The target is a ComEA family DNA-binding protein from Desulfuromonas.

Target sequence: MFSVYMVSRLVFREENPPAFFVLQDPGAVVGLGDGFPWQGIRQIDDECSPESVILLTFSESGAAAPFYRGGNTPLVSGELLSLTPLNAEKATLSRSWLPASQRIALSIPLHPDRMALVDWTFLPGIGPKLAERIEADRQKNGDFGSLEALQRVTGIGPKRIESWKIFFE

Starting minibinder: MRRLRDLKLSNRPLSDEEIEAVKALIRRLLAENPDAPRRKRFQSRSGEIEGTFFLEDEDSPDKYRVFYYYADLPSPHELTLPLA

Every structure and binding outcome here comes from prediction, not from experiment.

## Round 1: F42R

With F42R, the design ranks far lower. The binder's F42, in its first strand, rests against the target's F20, but with arginine there the model finds no reliable docking arrangement. A flexible, charged side chain is probably a poor substitute for one aromatic ring meeting another. The starting design remains the template.

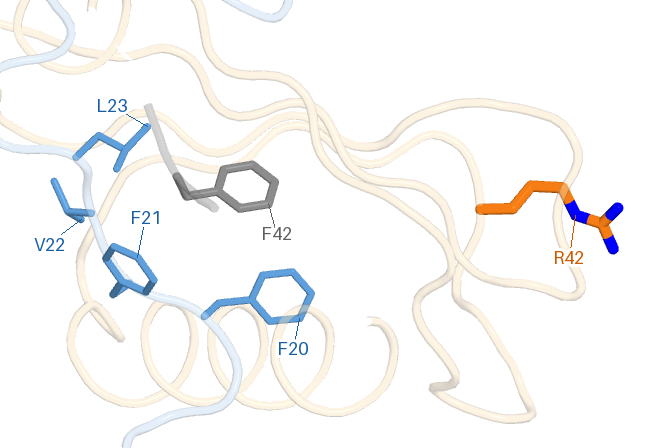
F42R laid onto the earlier pose near target F20, F21, V22 and L23, with the old side chain gray, the new one orange and target residues blue. Here and below, any dashes link polar atoms that lie close in one sampled model; the text counts only contacts that most of the models share.

## Round 2: F54L

F54L leaves the ranking about where it was. From the binder's second strand, F54 touches a hydrophobic patch formed by target I104, I166 and F167. Leucine keeps I166 and F167 but loses I104, and binder L4 slips off target R42. A somewhat smaller hydrophobic group seems adequate here, but the template keeps F54.

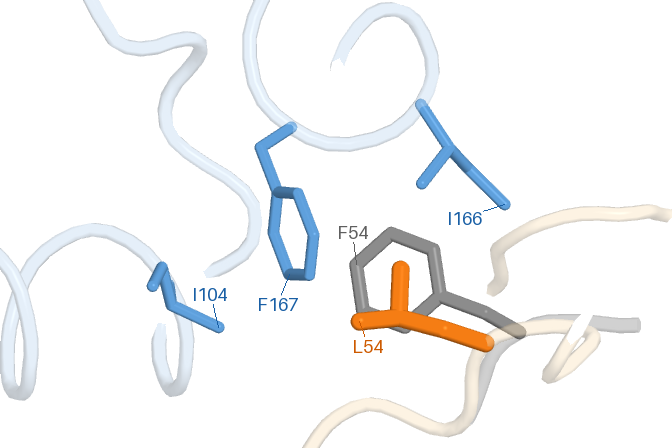
F54L with target I104, I166 and F167.

## Round 3: R2Q

R2Q makes little difference to predicted binding. In the binder's N-terminal loop, R2 hydrogen-bonds to target Q43, while glutamine lies against target D45 and C48 instead. Binder R5 picks up a hydrogen bond to Q43, and binder M1 and Y69 add contacts, which may offset the loss. R2 stays.

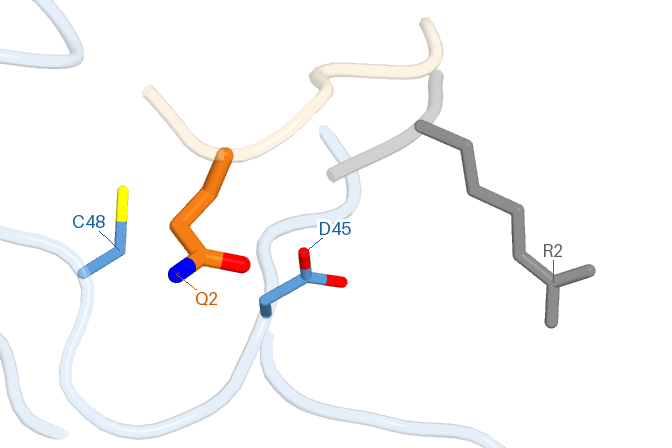
R2Q with target D45 and C48, the old binder laid onto the new pose.

## Round 4: F54A

The modelled interface deteriorates with F54A. Alanine only grazes target I166 and no longer reaches I104 or F167, although binder Y69 gains a contact with target Q102. Since leucine was tolerated, the likely problem is size: a methyl group leaves most of this hydrophobic patch uncovered. The template is unchanged.

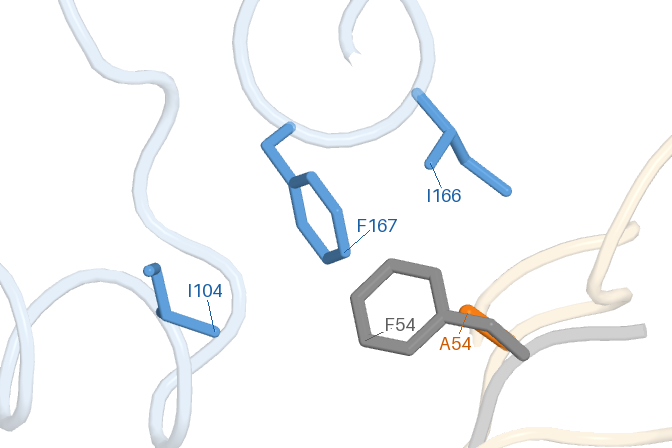
F54A beside target I104, I166 and F167.

## Round 5: G51V

G51V comes out far behind in the prediction. The binder's G51, in the second strand, just brushes target A105, and the valine variant has no dependable pose. A branched side chain may not fit this close to the target, or the strand may need glycine's backbone freedom. Glycine is retained.

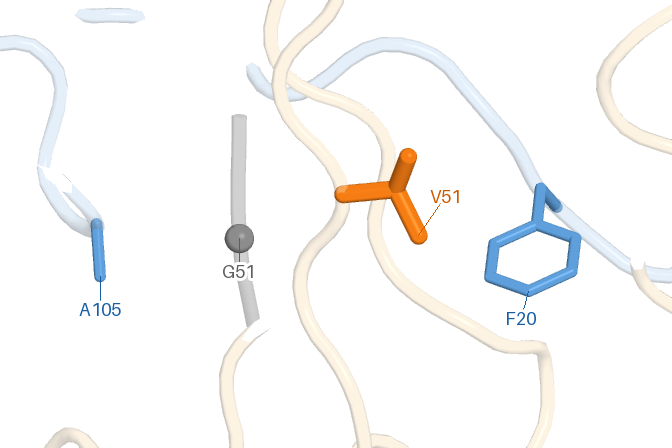
G51V with target F20 and A105.

## Round 6: L25N

L25N is predicted to weaken binding sharply. From the binder's first helix, L25 nestles against target F20, F21 and V22, and with asparagine the model cannot place the binder convincingly. Burying a polar amide on this greasy strand probably costs hydration while giving little packing in return. The template keeps L25.

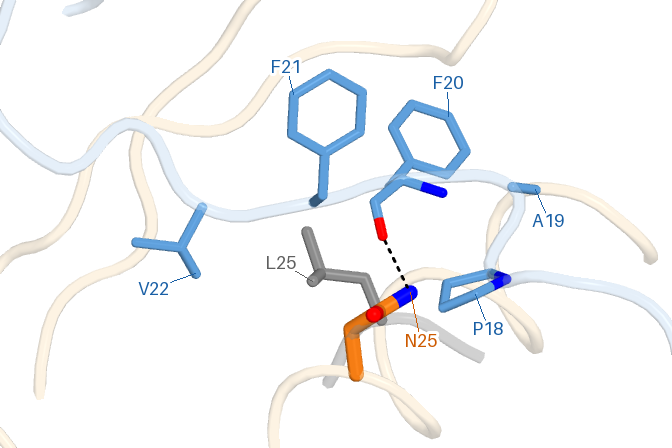
L25N alongside target P18 through V22.

## Round 7: E18Q

E18Q ranks lower than the template and is dropped. Both side chains touch target F20 from the binder's first helix, but the pose shifts. Binder T52 loses hydrogen bonds to the backbone of target I104 and A105, and binder L4 leaves target R42. Those losses may account for the decline, though the local contacts don't reveal why removing the charge moves the binder.

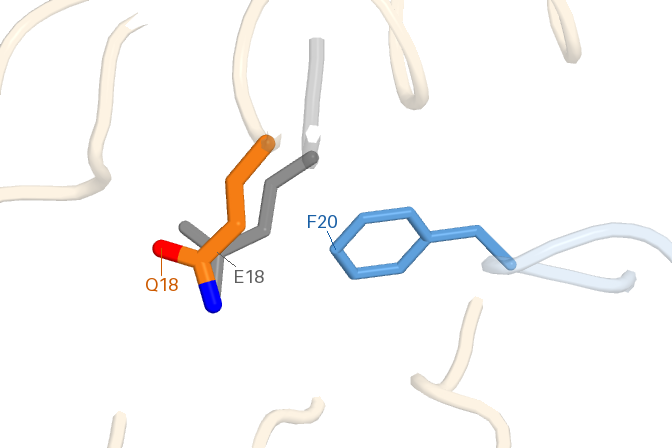
E18Q next to target F20.

## Round 8: R45E

The prediction is essentially level after R45E. The binder's R45, in the loop after the first strand, touches target P17 and forms a backbone hydrogen bond with target A19. Glutamate keeps that bond and gives up P17, while binder E17, E18 and A21 gain contact with target P18. Positive charge looks dispensable here, but the template stays as it is.

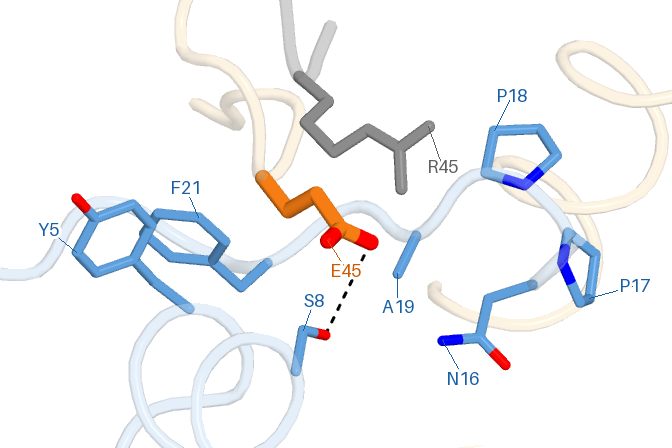
R45E with nearby target residues, including P17, P18 and A19.

## Round 9: L4F

L4F ranks about the same as the template. In the N-terminal loop, binder L4 contacts target V29, I41, R42 and Q43 and bonds to the I41 backbone. Phenylalanine loses that bond and settles against R42, I44, V53 and L56, while binder R3 gains a salt bridge to target D45. The loop appears to exchange one arrangement for a comparable one, and L4 is kept.

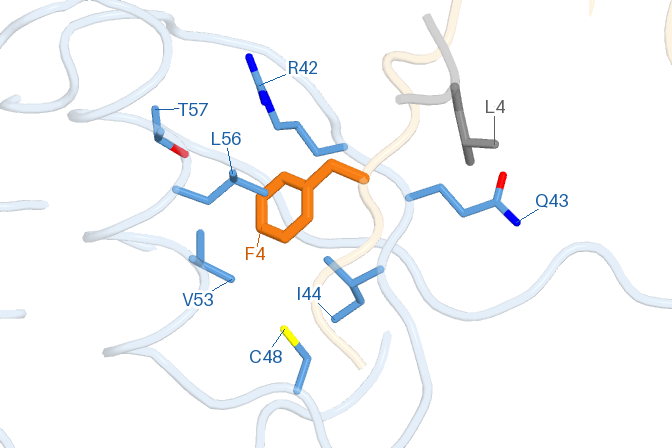
L4F with target residues including R42, I44, V53 and L56, the old binder laid onto the new pose.

## Round 10: F42Y

F42Y is predicted to weaken binding. Tyrosine still meets target F20, but binder T52 loses its packing and backbone hydrogen bond with target A105. The added hydroxyl may nudge the binder out of position. Together with the arginine result, this suggests the site prefers a wholly nonpolar side chain, and F42 stays.

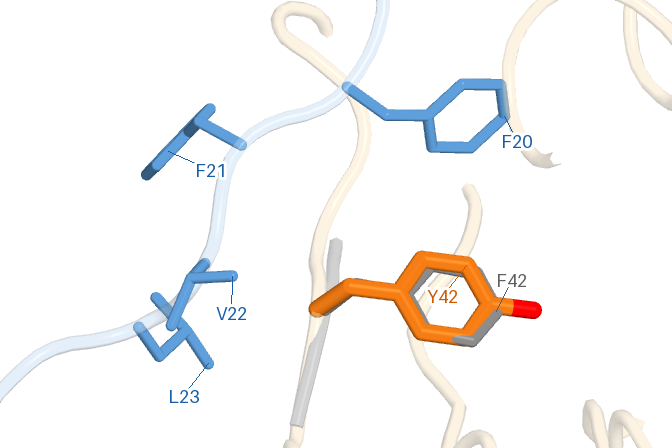
F42Y near target F20, F21, V22 and L23.

## Round 11: S75L

S75L neither gains nor loses appreciable ground in the prediction. The binder's loop residue S75 has no consistent partner on the target, whereas leucine reaches target F122. The pairing is chemically sensible, but perhaps too exposed to add much. It is not carried forward.

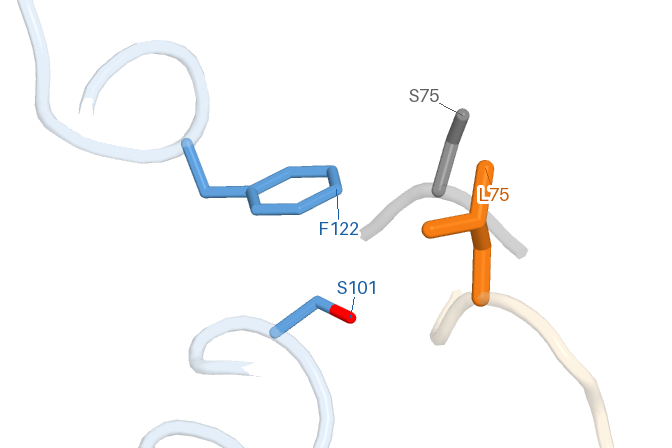
S75L with target S101 and F122.

## Round 12: Q43N

With Q43N, the design falls behind in the prediction. This residue in the binder's first strand keeps its backbone hydrogen bond to target F21 and its contacts with F21 and L23. Elsewhere, binder R2 gains a salt bridge to target D45 and binder T52 loses its bond to the target's I104 backbone. The shorter side chain may fit less snugly, but the contacts offer no clear explanation. Glutamine remains.

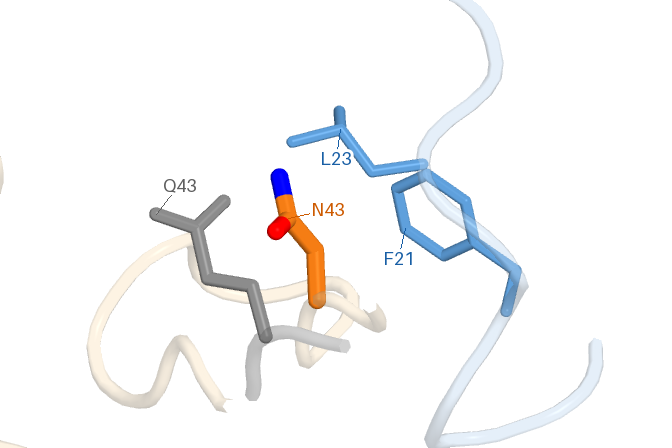
Q43N beside target F21 and L23.

## Round 13: P76V

The modelled interface improves with P76V. In a binder loop, P76 touches only target S101, while valine extends the contact to Q102 and A105. Its branched hydrophobic side chain, perhaps helped by a freer backbone, seems to suit this helical surface, even though binder T52 loses its bond to the target's I104 backbone. This design becomes the template.

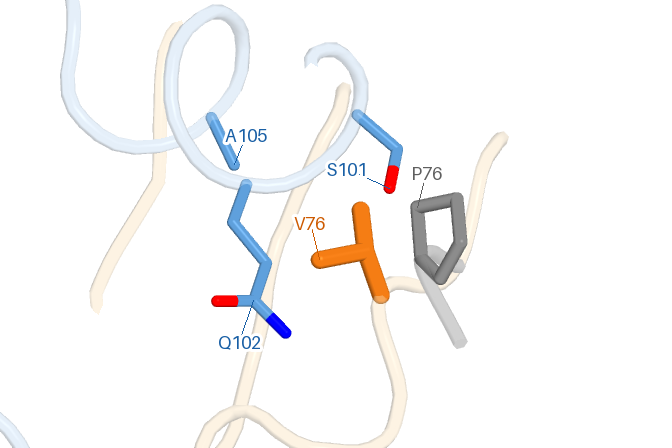
P76V with target S101, Q102 and A105, the old binder laid onto the new pose.

## Round 14: R45K

R45K ranks below the new template. Here binder R45 touches target P17 and hydrogen-bonds to the backbone of P18 and A19. Lysine keeps the A19 bond, loses P17 and P18, and leans on target F21. The lost contacts may matter, but glutamate also gave up P17 without penalty on the earlier template, so the cause is uncertain. Keeping the charge is evidently not enough, and R45 stays.

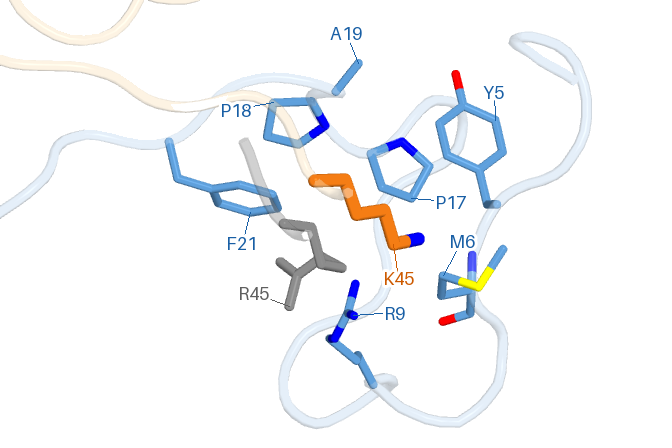
R45K among target residues including P17, P18, A19 and F21.

## Round 15: F54Y

F54Y is predicted to strengthen binding. Tyrosine preserves the ring's contacts with target I104, I166 and F167 and adds a hydrogen bond to the I104 backbone. Binder R65 also reaches target P124. The series at this position suggests that hydrophobic bulk covers the patch, while a hydroxyl with a partner adds something more. Y54 joins V76 in the template.

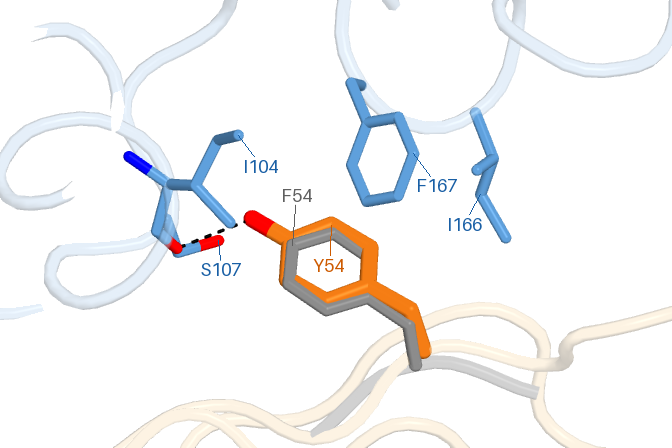
F54Y with target I104, S107, I166 and F167.

## Round 16: R39M

The modelled interface deteriorates badly with R39M. From the binder's first strand, R39 hydrogen-bonds to target S107 and the backbone of I166 and E169. Methionine lies against I166 and F167 but cannot donate those bonds. Binder R38 also loses its salt bridge to E169, and binder T52 rearranges its bonds. Hydrophobic contact apparently cannot replace this polar network, so R39 is retained.

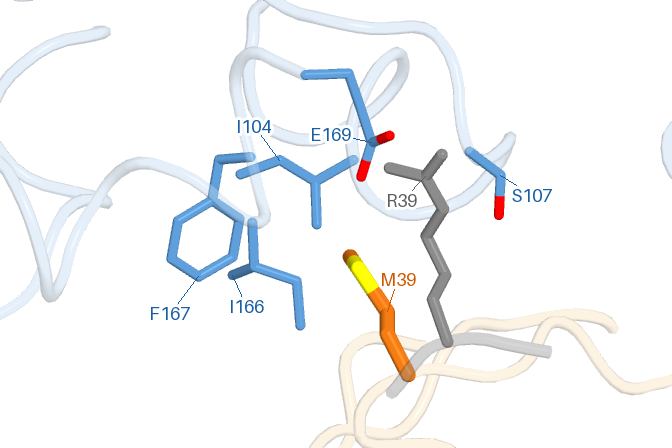
R39M with target I104, S107, I166, F167 and E169.

## Round 17: P74T

P74T ranks far lower and is discarded. Neither residue at this binder loop position holds a lasting contact with the target. Elsewhere, binder R38, R65 and M1 lose their contacts with target E169, P124 and R42, respectively, while binder L4 and R5 gain others. Proline may hold the loop in a useful shape, though the contacts don't directly explain so large a decline.

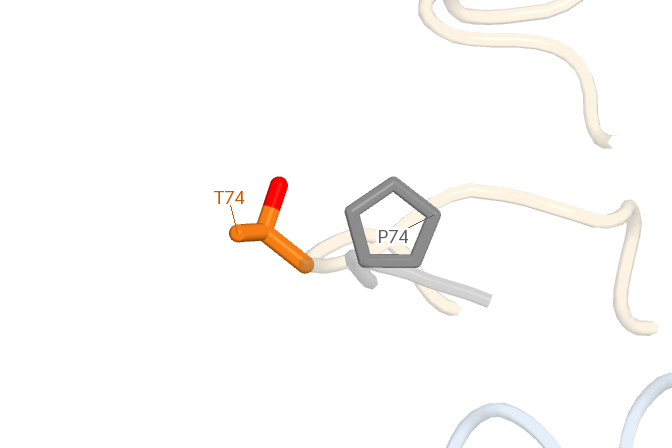
P74T with the old binder laid onto the new pose and no target residue close enough to draw.

## What the predictions favor

The best design carries P76V + F54Y and ranks far above the start, with a confidently modelled interface.

Final sequence: MRRLRDLKLSNRPLSDEEIEAVKALIRRLLAENPDAPRRKRFQSRSGEIEGTFYLEDEDSPDKYRVFYYYADLPSVHELTLPLA

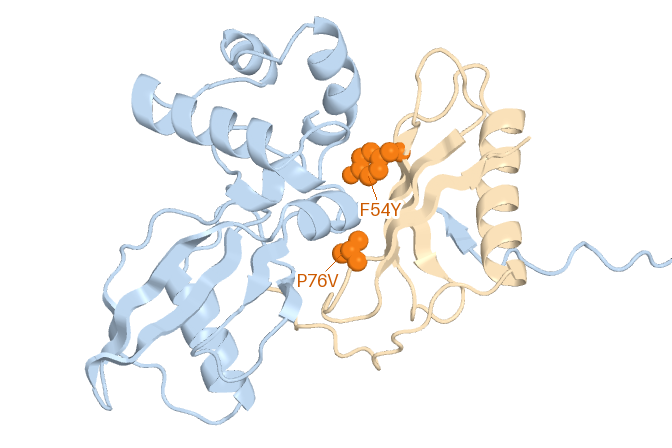
The final complex, with the target pale blue, the binder pale orange and the side chains that differ from the start as orange spheres.

Around the target's F20 strand, the predictions favor nonpolar side chains, namely binder L25 and F42, alongside backbone hydrogen bonds from binder R41, Q43 and R45. Avoid polar substitutes at 25 and 42, even tyrosine at 42. The conservative replacements E18Q, Q43N and R45K also rank lower.

The target's I104, I166 and F167 call for a bulky hydrophobic residue at binder position 54, with tyrosine favored for also bonding to the backbone. Next door, target S107 and the I166 and E169 backbone want hydrogen bond donors, supplied by binder R39. Against target S101, Q102 and A105, valine is preferred to proline at binder position 76.

Finally, keep binder G51 and P74, which seem to matter for fit or shape despite making little direct contact. Binder positions 2, 4 and 75 tolerate the replacements tried, but their new contacts bring no predicted gain.